Designing an antibody against the bacterial His repressor

How does an antibody grip a surface where charged, polar and oily side chains sit close together? This mostly helical site on the bacterial His repressor poses that problem: any polar group buried there gives up water and needs a partner in return.

The target sequence is: MKQREDAARGAQARDGLARVLAALADPASVDAFLDDLCTPAEIEALADRWSVVPLLAEGMSYRQIHDETGVSVTTVGRIARCLDAGAGGYRAALEHRDEHPAGLPTA

The starting antibody Fv is: VH: QVQLVQSGAEVKKPGASVKVSCKASGYTANYSGIEWVRQAPRQGLEWMGEINLNDGDKRLNQKFKDRVTMTRDTSTSTVYMELSSLRSEDTAVYYCARENGYTYGYYWGQGTLVTVSS VL: DIVMTQTPLSLSVTPGQPASISCRSSQSLLDSEGYNNLYWYLHKPGQPPQLLIYEASNRVSGVPDRFSGSGSGTDFTLKISRVEAEDVGVYYCMQEDDDGKTFGGGTKVEIK

Co-folded model of the target and the binder:
Amino acid sequence: MKQREDAARGAQARDGLARVLAALADPASVDAFLDDLCTPAEIEALADRWSVVPLLAEGMSYRQIHDETGVSVTTVGRIARCLDAGAGGYRAALEHRDEHPAGLPTA
Amino acid sequence: QVQLVQSGAEVKKPGASVKVSCKASGYTANYSGIEWVRQAPRQGLEWMGEINLNDGDKRLNQKFKDRVTMTRDTSTSTVYMELSSLRSEDTAVYYCARENGYTYGYYWGQGTLVTVSS
Amino acid sequence: DIVMTQTPLSLSVTPGQPASISCRSSQSLLDSEGYNNLYWYLHKPGQPPQLLIYEASNRVSGVPDRFSGSGSGTDFTLKISRVEAEDVGVYYCMQEDDDGKTFGGGTKVEIK
């Protein structure tokens, strides 16, 4: 467990991570960064959580999402709560995806 | 605000069925299920199951699987729980509930007392 | 099926004194994402159940800080640091998995 002083250092480290992610301009660079930063299990978990978000936005039930993605019902519920009343990150990401529906880089 | 309004109290005889309604209004998300929880006098809480209002998918407690039917009417945003072959042990307050997206809590109906007596 | 066992079945507590409630599950409630899918409810007669603690240790907004949850895996504890008259009721632990939800048998808390 981290000490109380570590909370302030942790906040600075988190800000640095956010700035780096925002500075990487293309999916290949972000993918390489995530490969270096994360374990395979961490990447799988992150990718799974993101894959749930568009399905929730389409109105798909927690059970159907579980059946299609393998993500547990409790995790789907957690994601739904963040989509509804979280920090707005999932909504911002969906708005970006709606402007680029293929989910692939464009020129 | 989200509200869940349930049908009124019922008195039934053993062997009968009861159908309790739960109307949802003022909601912010359609993808969570509406759940049914009961509490008998002097007994604990018991999760009976849930039904998704959007697609009708259900999870049912195995204890009640053969006696409970959950249905929905999307045009009125209402779900129904029907319990058949009633016994005196089924006397309870029946609650519907739905997840509160920003507090991790639940929106609860007011409860429906079902009394089973001979 | 998961079995949820609460102890004690009842507590009689002098106002201002601590209370502690134990919940044990027959299977680990720790999921692959590191969350314990364990919840604590308070049910007062004539009112719907109220969620106090989610994911073993997180207080729901508006729940007083005298309530705390702890534990992981199969063994969980709810503590009330100073019991007040408004805390009277039956406390339940509850687990959720892909098949549904299971409540513990309940712990009745009364004021002496």
């Amino acid at each position: 467990m981290k000490q109380r002083e570590d909370a302030a250092r942790g906040a600075q480290a988190r800000d640095g991570l956010a700035r780096v992610l925002a500075a990487l301009a293309d999916p290949a660079s972000v993918d390489a960064f995530l490969d270096d930063l994360c374990t395979p299990a961490e990447i799988e978990a992150l990718a799974d959580r993101w894959s749930v978000v568009p399905l929730l936005a389409e109105g798909m039930s927690y059970r159907q999402i579980h059946d299609e993605t393998g993500v547990s019902v409790t995790t789907v519920g957690r994601i739904a709560r963040c989509l509804d009343a979280g920090a707005g990150g999932y909504r911002a990401a969906l708005e970006h995806r709606d402007e680029h529906p293929a989910g692939l880089p464009t020129a | 605000q989200v509200q869940l309004v349930q049908s009124g109290a019922e008195v039934k005889k053993p062997g009968a069925s009861v159908k309790v309604s739960c109307k949802a209004s003022g909601y912010t998300a359609n993808y969570s299920g509406i759940e049914w929880v009961r509490q008998a006098p002097r007994q604990g809480l018991e999760w009976m199951g849930e039904i998704n209002l959007n697609d009708g998918d259900k999870r049912l407690n195995q204890k009640f699987k053969d006696r409970v039917t959950m249905t929905r009417d999307t045009s009125t945003s209402t779900v129904y729980m029907e319990l058949s072959s009633l016994r005196s042990e089924d006397t309870a307050v029946y609650y519907c509930a739905r997840e509160n997206g920003y507090t991790y809590g639940y929106y609860w109906g007011q409860g429906t007392l079902v009394t089973v007596s001979s | 099926d998961i079995v949820m066992t609460q102890t004690p079945l009842s507590l009689s507590v002098t106002p201002g004194q601590p209370a502690s409630i134990s919940c044990r599950s027959s299977q680990s409630l720790l999921d692959s994402e590191g969350y314990n899918n364990l919840y604590w409810y308070l049910h007062k007669p004539g009112q719907p159940p109220q969620l106090l603690i989610y994911e073993a240790s997180n207080r729901v907004s508006g729940v007083p800080d005298r309530f705390s949850g702890s534990g992981s895996g199969t063994d969980f504890t709810l503590k009330i640091s100073r019991v007040e008259a408004e805390d009277v009721g039956v406390y339940y632990c509850m687990q959720e998995d892909d098949d549904g939800k299971t409540f513990g048998g309940g712990t009745k808390v009364e004021i002496k």

Antibody residues are marked HC (heavy chain) or LC (light chain), unmarked residues belong to the target, and numbering is sequential along each chain. All structures and binding outcomes here are computed, not measured.

1. HC Tyr102 grazes Ala85. Before you order HC Tyr102→Phe, would you expect it to hurt binding? No, it is predicted to be essentially neutral. Phenylalanine rests against Ala85, and HC Tyr104 gains a hydrogen bond to Arg81. The lost hydroxyl seems dispensable, and the starting design stays.

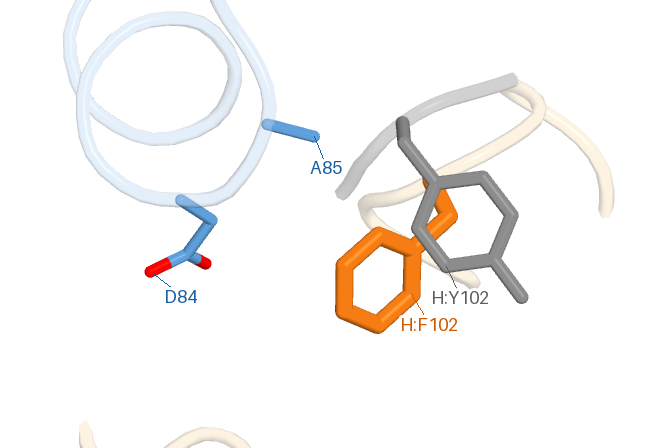
HC Tyr102→Phe near Asp84 and Ala85, with the old side chain gray, the new one orange and target residues blue. Only one of the repeated predictions is pictured each time, with dashes for its possible hydrogen bonds; the discussion ignores those that don't recur across predictions.

2. HC Tyr104 lies against Arg81. Is it true that HC Tyr104→Pro should bind more poorly than the best design so far? Yes, the prediction agrees. No reliable structure emerges, so contacts cannot explain the loss, but proline's rigid backbone may distort the loop.

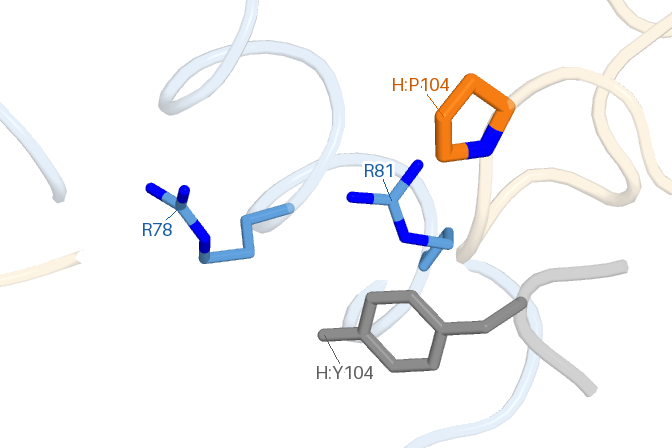
HC Tyr104→Pro, overlaid on the earlier design's pose, near Arg78 and Arg81.

3. LC Asp98 touches His66 and Ser72, hydrogen-bonds to the Val73 backbone, and bonds to Arg63 through its own backbone. True or false: LC Asp98→Ser makes a weaker binder? True, predicted binding weakens. The mutant's placement is uncertain, though serine may be too short to reach the Val73 backbone.

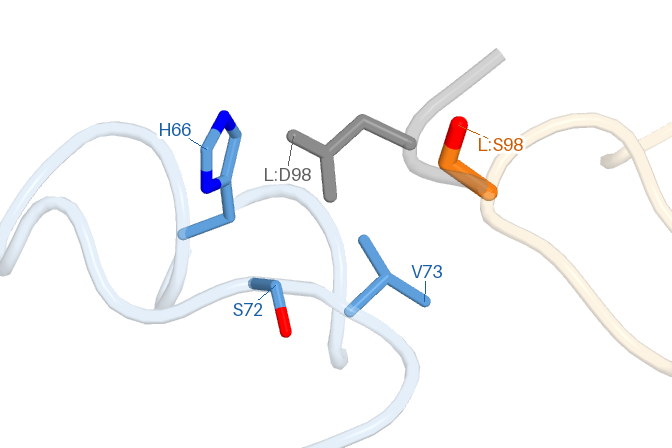
LC Asp98→Ser near His66, Ser72 and Val73.

4. LC Glu33 forms a salt bridge with Arg49 and touches Thr75. Is LC Glu33→Asp likely to hurt the interaction? No, the modelled strength stays about the same. Aspartate pairs with Arg49 and Arg78 and hydrogen-bonds to Thr75, suggesting that either acid suits this positive patch.

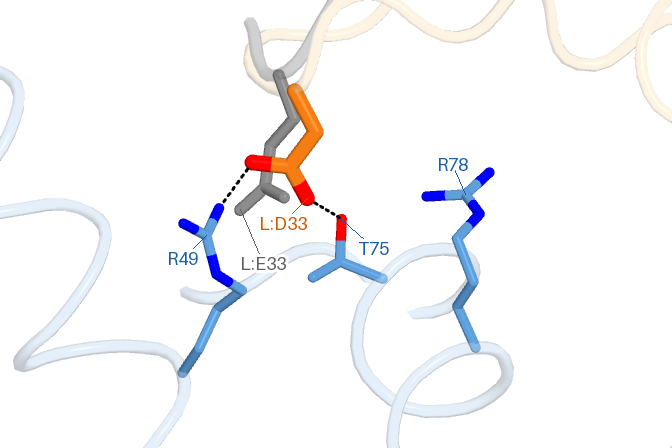
LC Glu33→Asp near Arg49, Thr75 and Arg78.

5. HC Tyr31 contacts Leu56, Tyr62, Ala80 and Asp84, hydrogen-bonding to the last, while HC Tyr102 skims Ala85. What consequence does HC Tyr31→Val + HC Tyr102→Arg have? Hardly any for predicted binding. Valine meets Leu56, Gly59, Met60 and Tyr62, arginine only brushes Asp84, and LC Glu33 gains a hydrogen bond to Thr75. The new contacts may offset those lost.

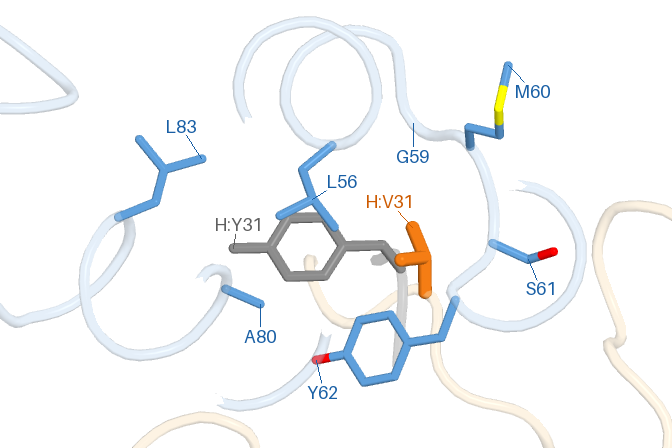
HC Tyr31→Val near Leu56, Gly59, Met60 and Tyr62.

6. HC Tyr31 therefore remains, reaching from Leu56 to Asp84. With HC Tyr31→Asp, is binding tightened or loosened? Seemingly neither, by the prediction. Aspartate trades the ring's contacts for one with Ser61, which suggests that the tyrosine contributes less than its many neighbors would imply.

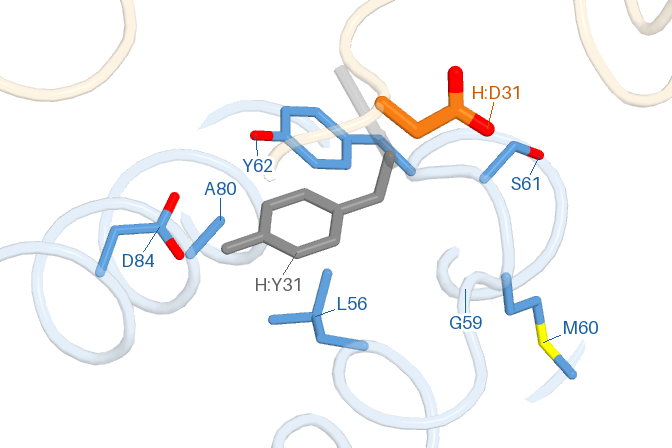
HC Tyr31→Asp near Leu56, Ser61, Tyr62 and Asp84.

7. HC Ser32 sits against Tyr62. Before HC Ser32→Tyr goes on the order sheet, does it hurt binding? No, it is actually predicted to help, and it is carried forward. Tyrosine still meets Tyr62 but also touches and hydrogen-bonds to Asp84, while LC Glu33 gains a hydrogen bond to Thr75. The ring probably spans a gap that serine cannot.

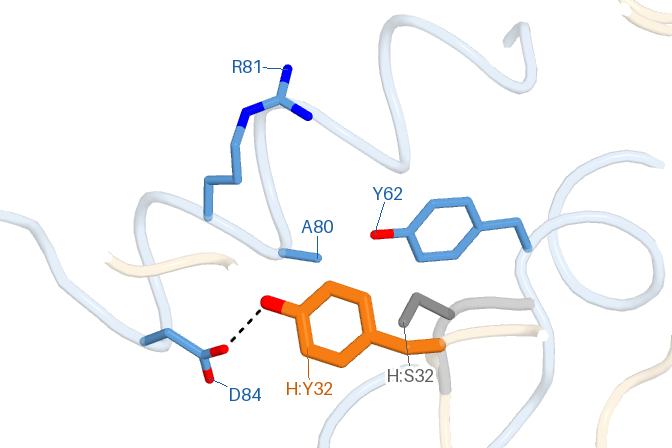
HC Ser32→Tyr near Tyr62, Ala80, Arg81 and Asp84.

8. HC Gly101 makes only glancing contact with Arg81, Asp84 and Ala85. A colleague expects HC Gly101→Ala to bind more poorly; do you agree? It is predicted to bind more strongly, and it joins the best design so far. Alanine nestles against Arg81 and Asp84, although HC Tyr31 and HC Tyr32 lose touch with Tyr62, and HC Tyr31 loses its hydrogen bond to Asp84. The methyl group may fill a small hollow or steady the loop.

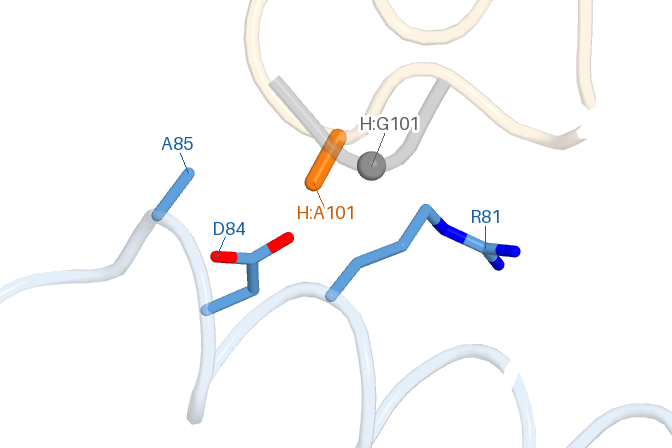
HC Gly101→Ala near Arg81, Asp84 and Ala85.

9. LC Asp31 and LC Glu55 both form salt bridges with Arg78. True or false: LC Asp31→Glu + LC Glu55→Gln weakens binding? True, as computed. The longer glutamate hydrogen-bonds to Ser72, Thr74 and Thr75 instead, the neutral glutamine scarcely reaches Arg78, and LC Asn37 loses its hydrogen bond to that arginine. Depriving Arg78 of partners is the likely cost, though neither mutation can be blamed alone.

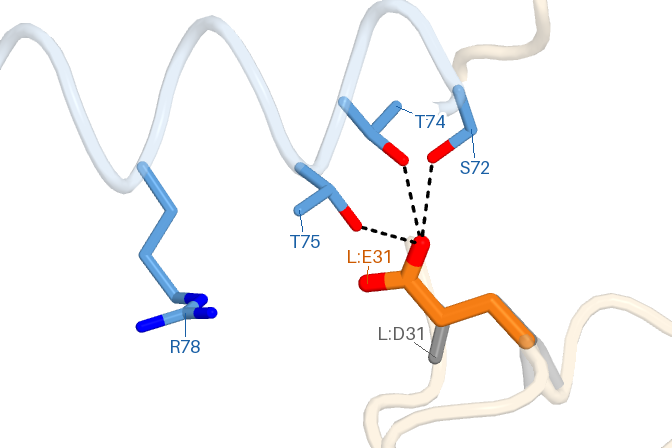
LC Asp31→Glu near Ser72, Thr74, Thr75 and Arg78.

10. HC Tyr31 now rests on Leu56, Ala80 and Leu83, while LC Glu33 pairs with Arg49 and touches Thr75. Could you say whether HC Tyr31→Leu + LC Glu33→Arg is likely to hurt? Yes, it is predicted to hurt badly. The complex cannot be modelled with confidence. Since HC position 31 tolerates other residues in earlier mutants, suspicion falls on placing a positive charge near Arg49 and Arg78, but that change is not tested alone.

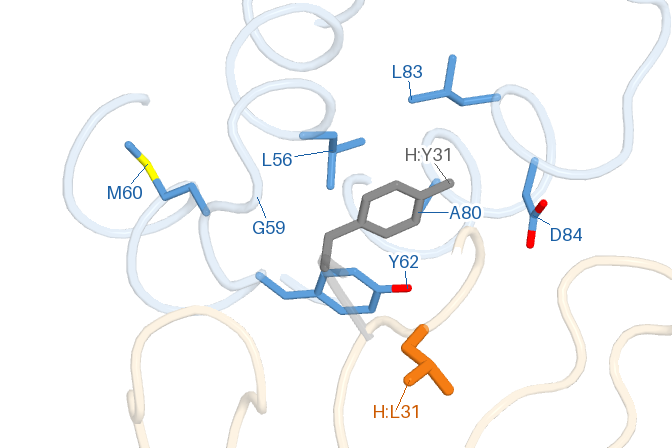
HC Tyr31→Leu, overlaid on the earlier design's pose, near Leu56, Ala80 and Leu83.

11. LC Asp98 now touches His66, Ser72 and Val73 and hydrogen-bonds to the Val73 backbone. What does LC Asp98→Asn do to binding? Next to nothing, in the prediction. Asparagine keeps that bond and the contacts with His66 and Val73. Set beside the serine mutant, this suggests that shape and hydrogen bonding matter more here than charge.

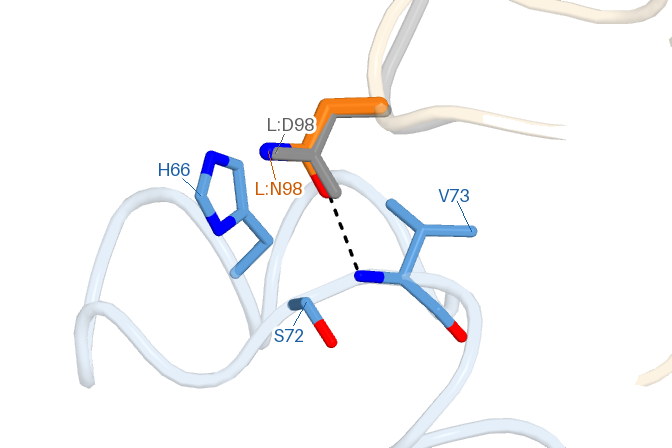
LC Asp98→Asn near His66, Ser72 and Val73.

12. HC Asn30 brushes Leu56 and Gly59, and HC Tyr102 now leans on Ala85. With HC Asn30→Thr + HC Tyr102→Ser, does binding tighten or loosen? Neither, by the look of the prediction. Threonine just reaches Gly59 and serine just reaches Ala85, so both positions appear peripheral.

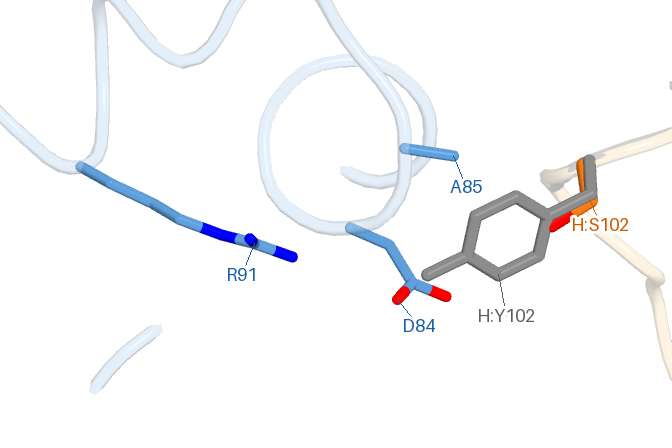
HC Tyr102→Ser near Asp84, Ala85 and Arg91.

13. HC Asp55 hydrogen-bonds to the backbone and side chain of Ser61. Before ordering HC Asp55→Glu, should you worry that binding will suffer? No, the computed effect is essentially neutral. Glutamate touches Ser61 without those bonds, hinting that they add little.

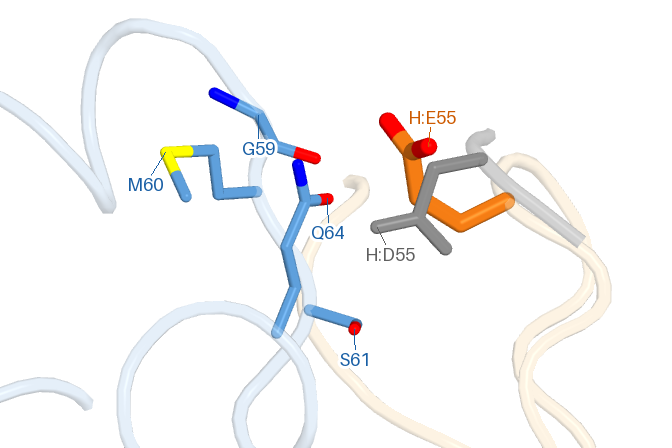
HC Asp55→Glu near Gly59, Met60, Ser61 and Gln64.

14. HC Asp55 thus stays bonded to Ser61. Is it true that removing its side chain with HC Asp55→Gly gives a poorer binder? No, predicted binding is comparable. Glycine makes no lasting target contact, while HC Asp57 gains one with Gln64. Perhaps water serves Ser61 about as well as the aspartate does.

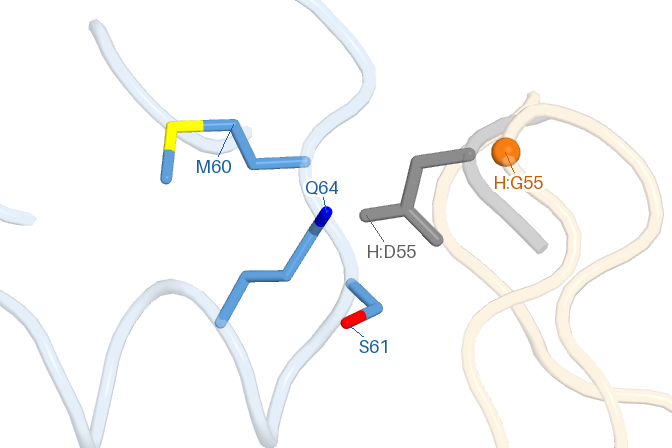
HC Asp55→Gly near Met60, Ser61 and Gln64.

15. HC Asp57 hydrogen-bonds to Ser61, and HC Tyr104 lies against Arg81. True or false: HC Asp57→Tyr + HC Tyr104→Asn makes a weaker binder? False, it is predicted to be stronger, and both mutations are kept. The new tyrosine lies along Arg63 and Gln64, while asparagine hardly meets Arg81. HC Asp55 also settles against Ser61, and HC Glu99 against Tyr62. The new ring's broad face may help, but the mutations' effects cannot be separated.

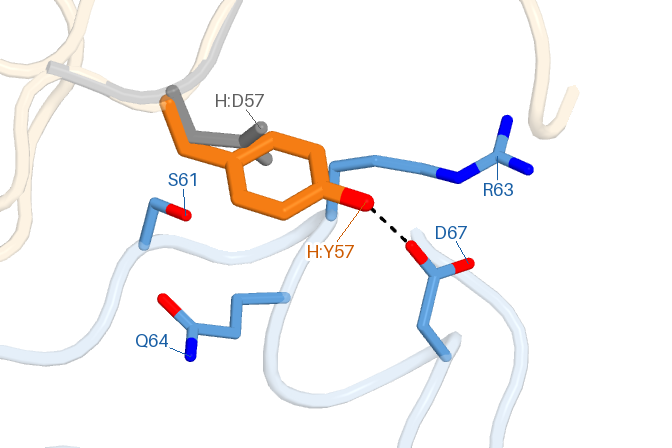
HC Asp57→Tyr near Ser61, Arg63, Gln64 and Asp67.

The best design overall carries HC Ser32→Tyr + HC Asp57→Tyr + HC Gly101→Ala + HC Tyr104→Asn. It is predicted to bind far better than the start, with a confidently modelled interface.

Its sequence is: VH: QVQLVQSGAEVKKPGASVKVSCKASGYTANYYGIEWVRQAPRQGLEWMGEINLNDGYKRLNQKFKDRVTMTRDTSTSTVYMELSSLRSEDTAVYYCARENAYTNGYYWGQGTLVTVSS VL: DIVMTQTPLSLSVTPGQPASISCRSSQSLLDSEGYNNLYWYLHKPGQPPQLLIYEASNRVSGVPDRFSGSGSGTDFTLKISRVEAEDVGVYYCMQEDDDGKTFGGGTKVEIK

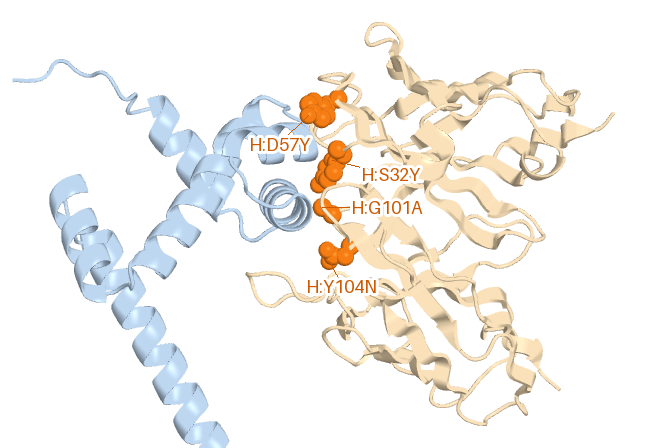
The final complex, with the target pale blue, the antibody pale orange and side chains that differ from the start as orange spheres.

What, then, does this target want? On the light chain, the predictions favor acids facing its arginines: LC Asp31 and LC Glu55 at Arg78, and either acid at LC position 33 beside Arg49. LC position 98 suits aspartate or asparagine, each able to reach the Val73 backbone.

On the heavy chain, they favor close packing: tyrosine at position 32 reaching Asp84, alanine at 101 against Arg81 and Asp84, and tyrosine at 57 along Arg63 and Gln64, seen only together with asparagine at 104. HC positions 30, 31, 55 and 102 appear more forgiving. The predictions discourage proline at HC position 104 and serine at LC position 98 and, with less certainty because the mutations come in pairs, disturbing the acids around Arg78 or putting a positive charge at LC position 33.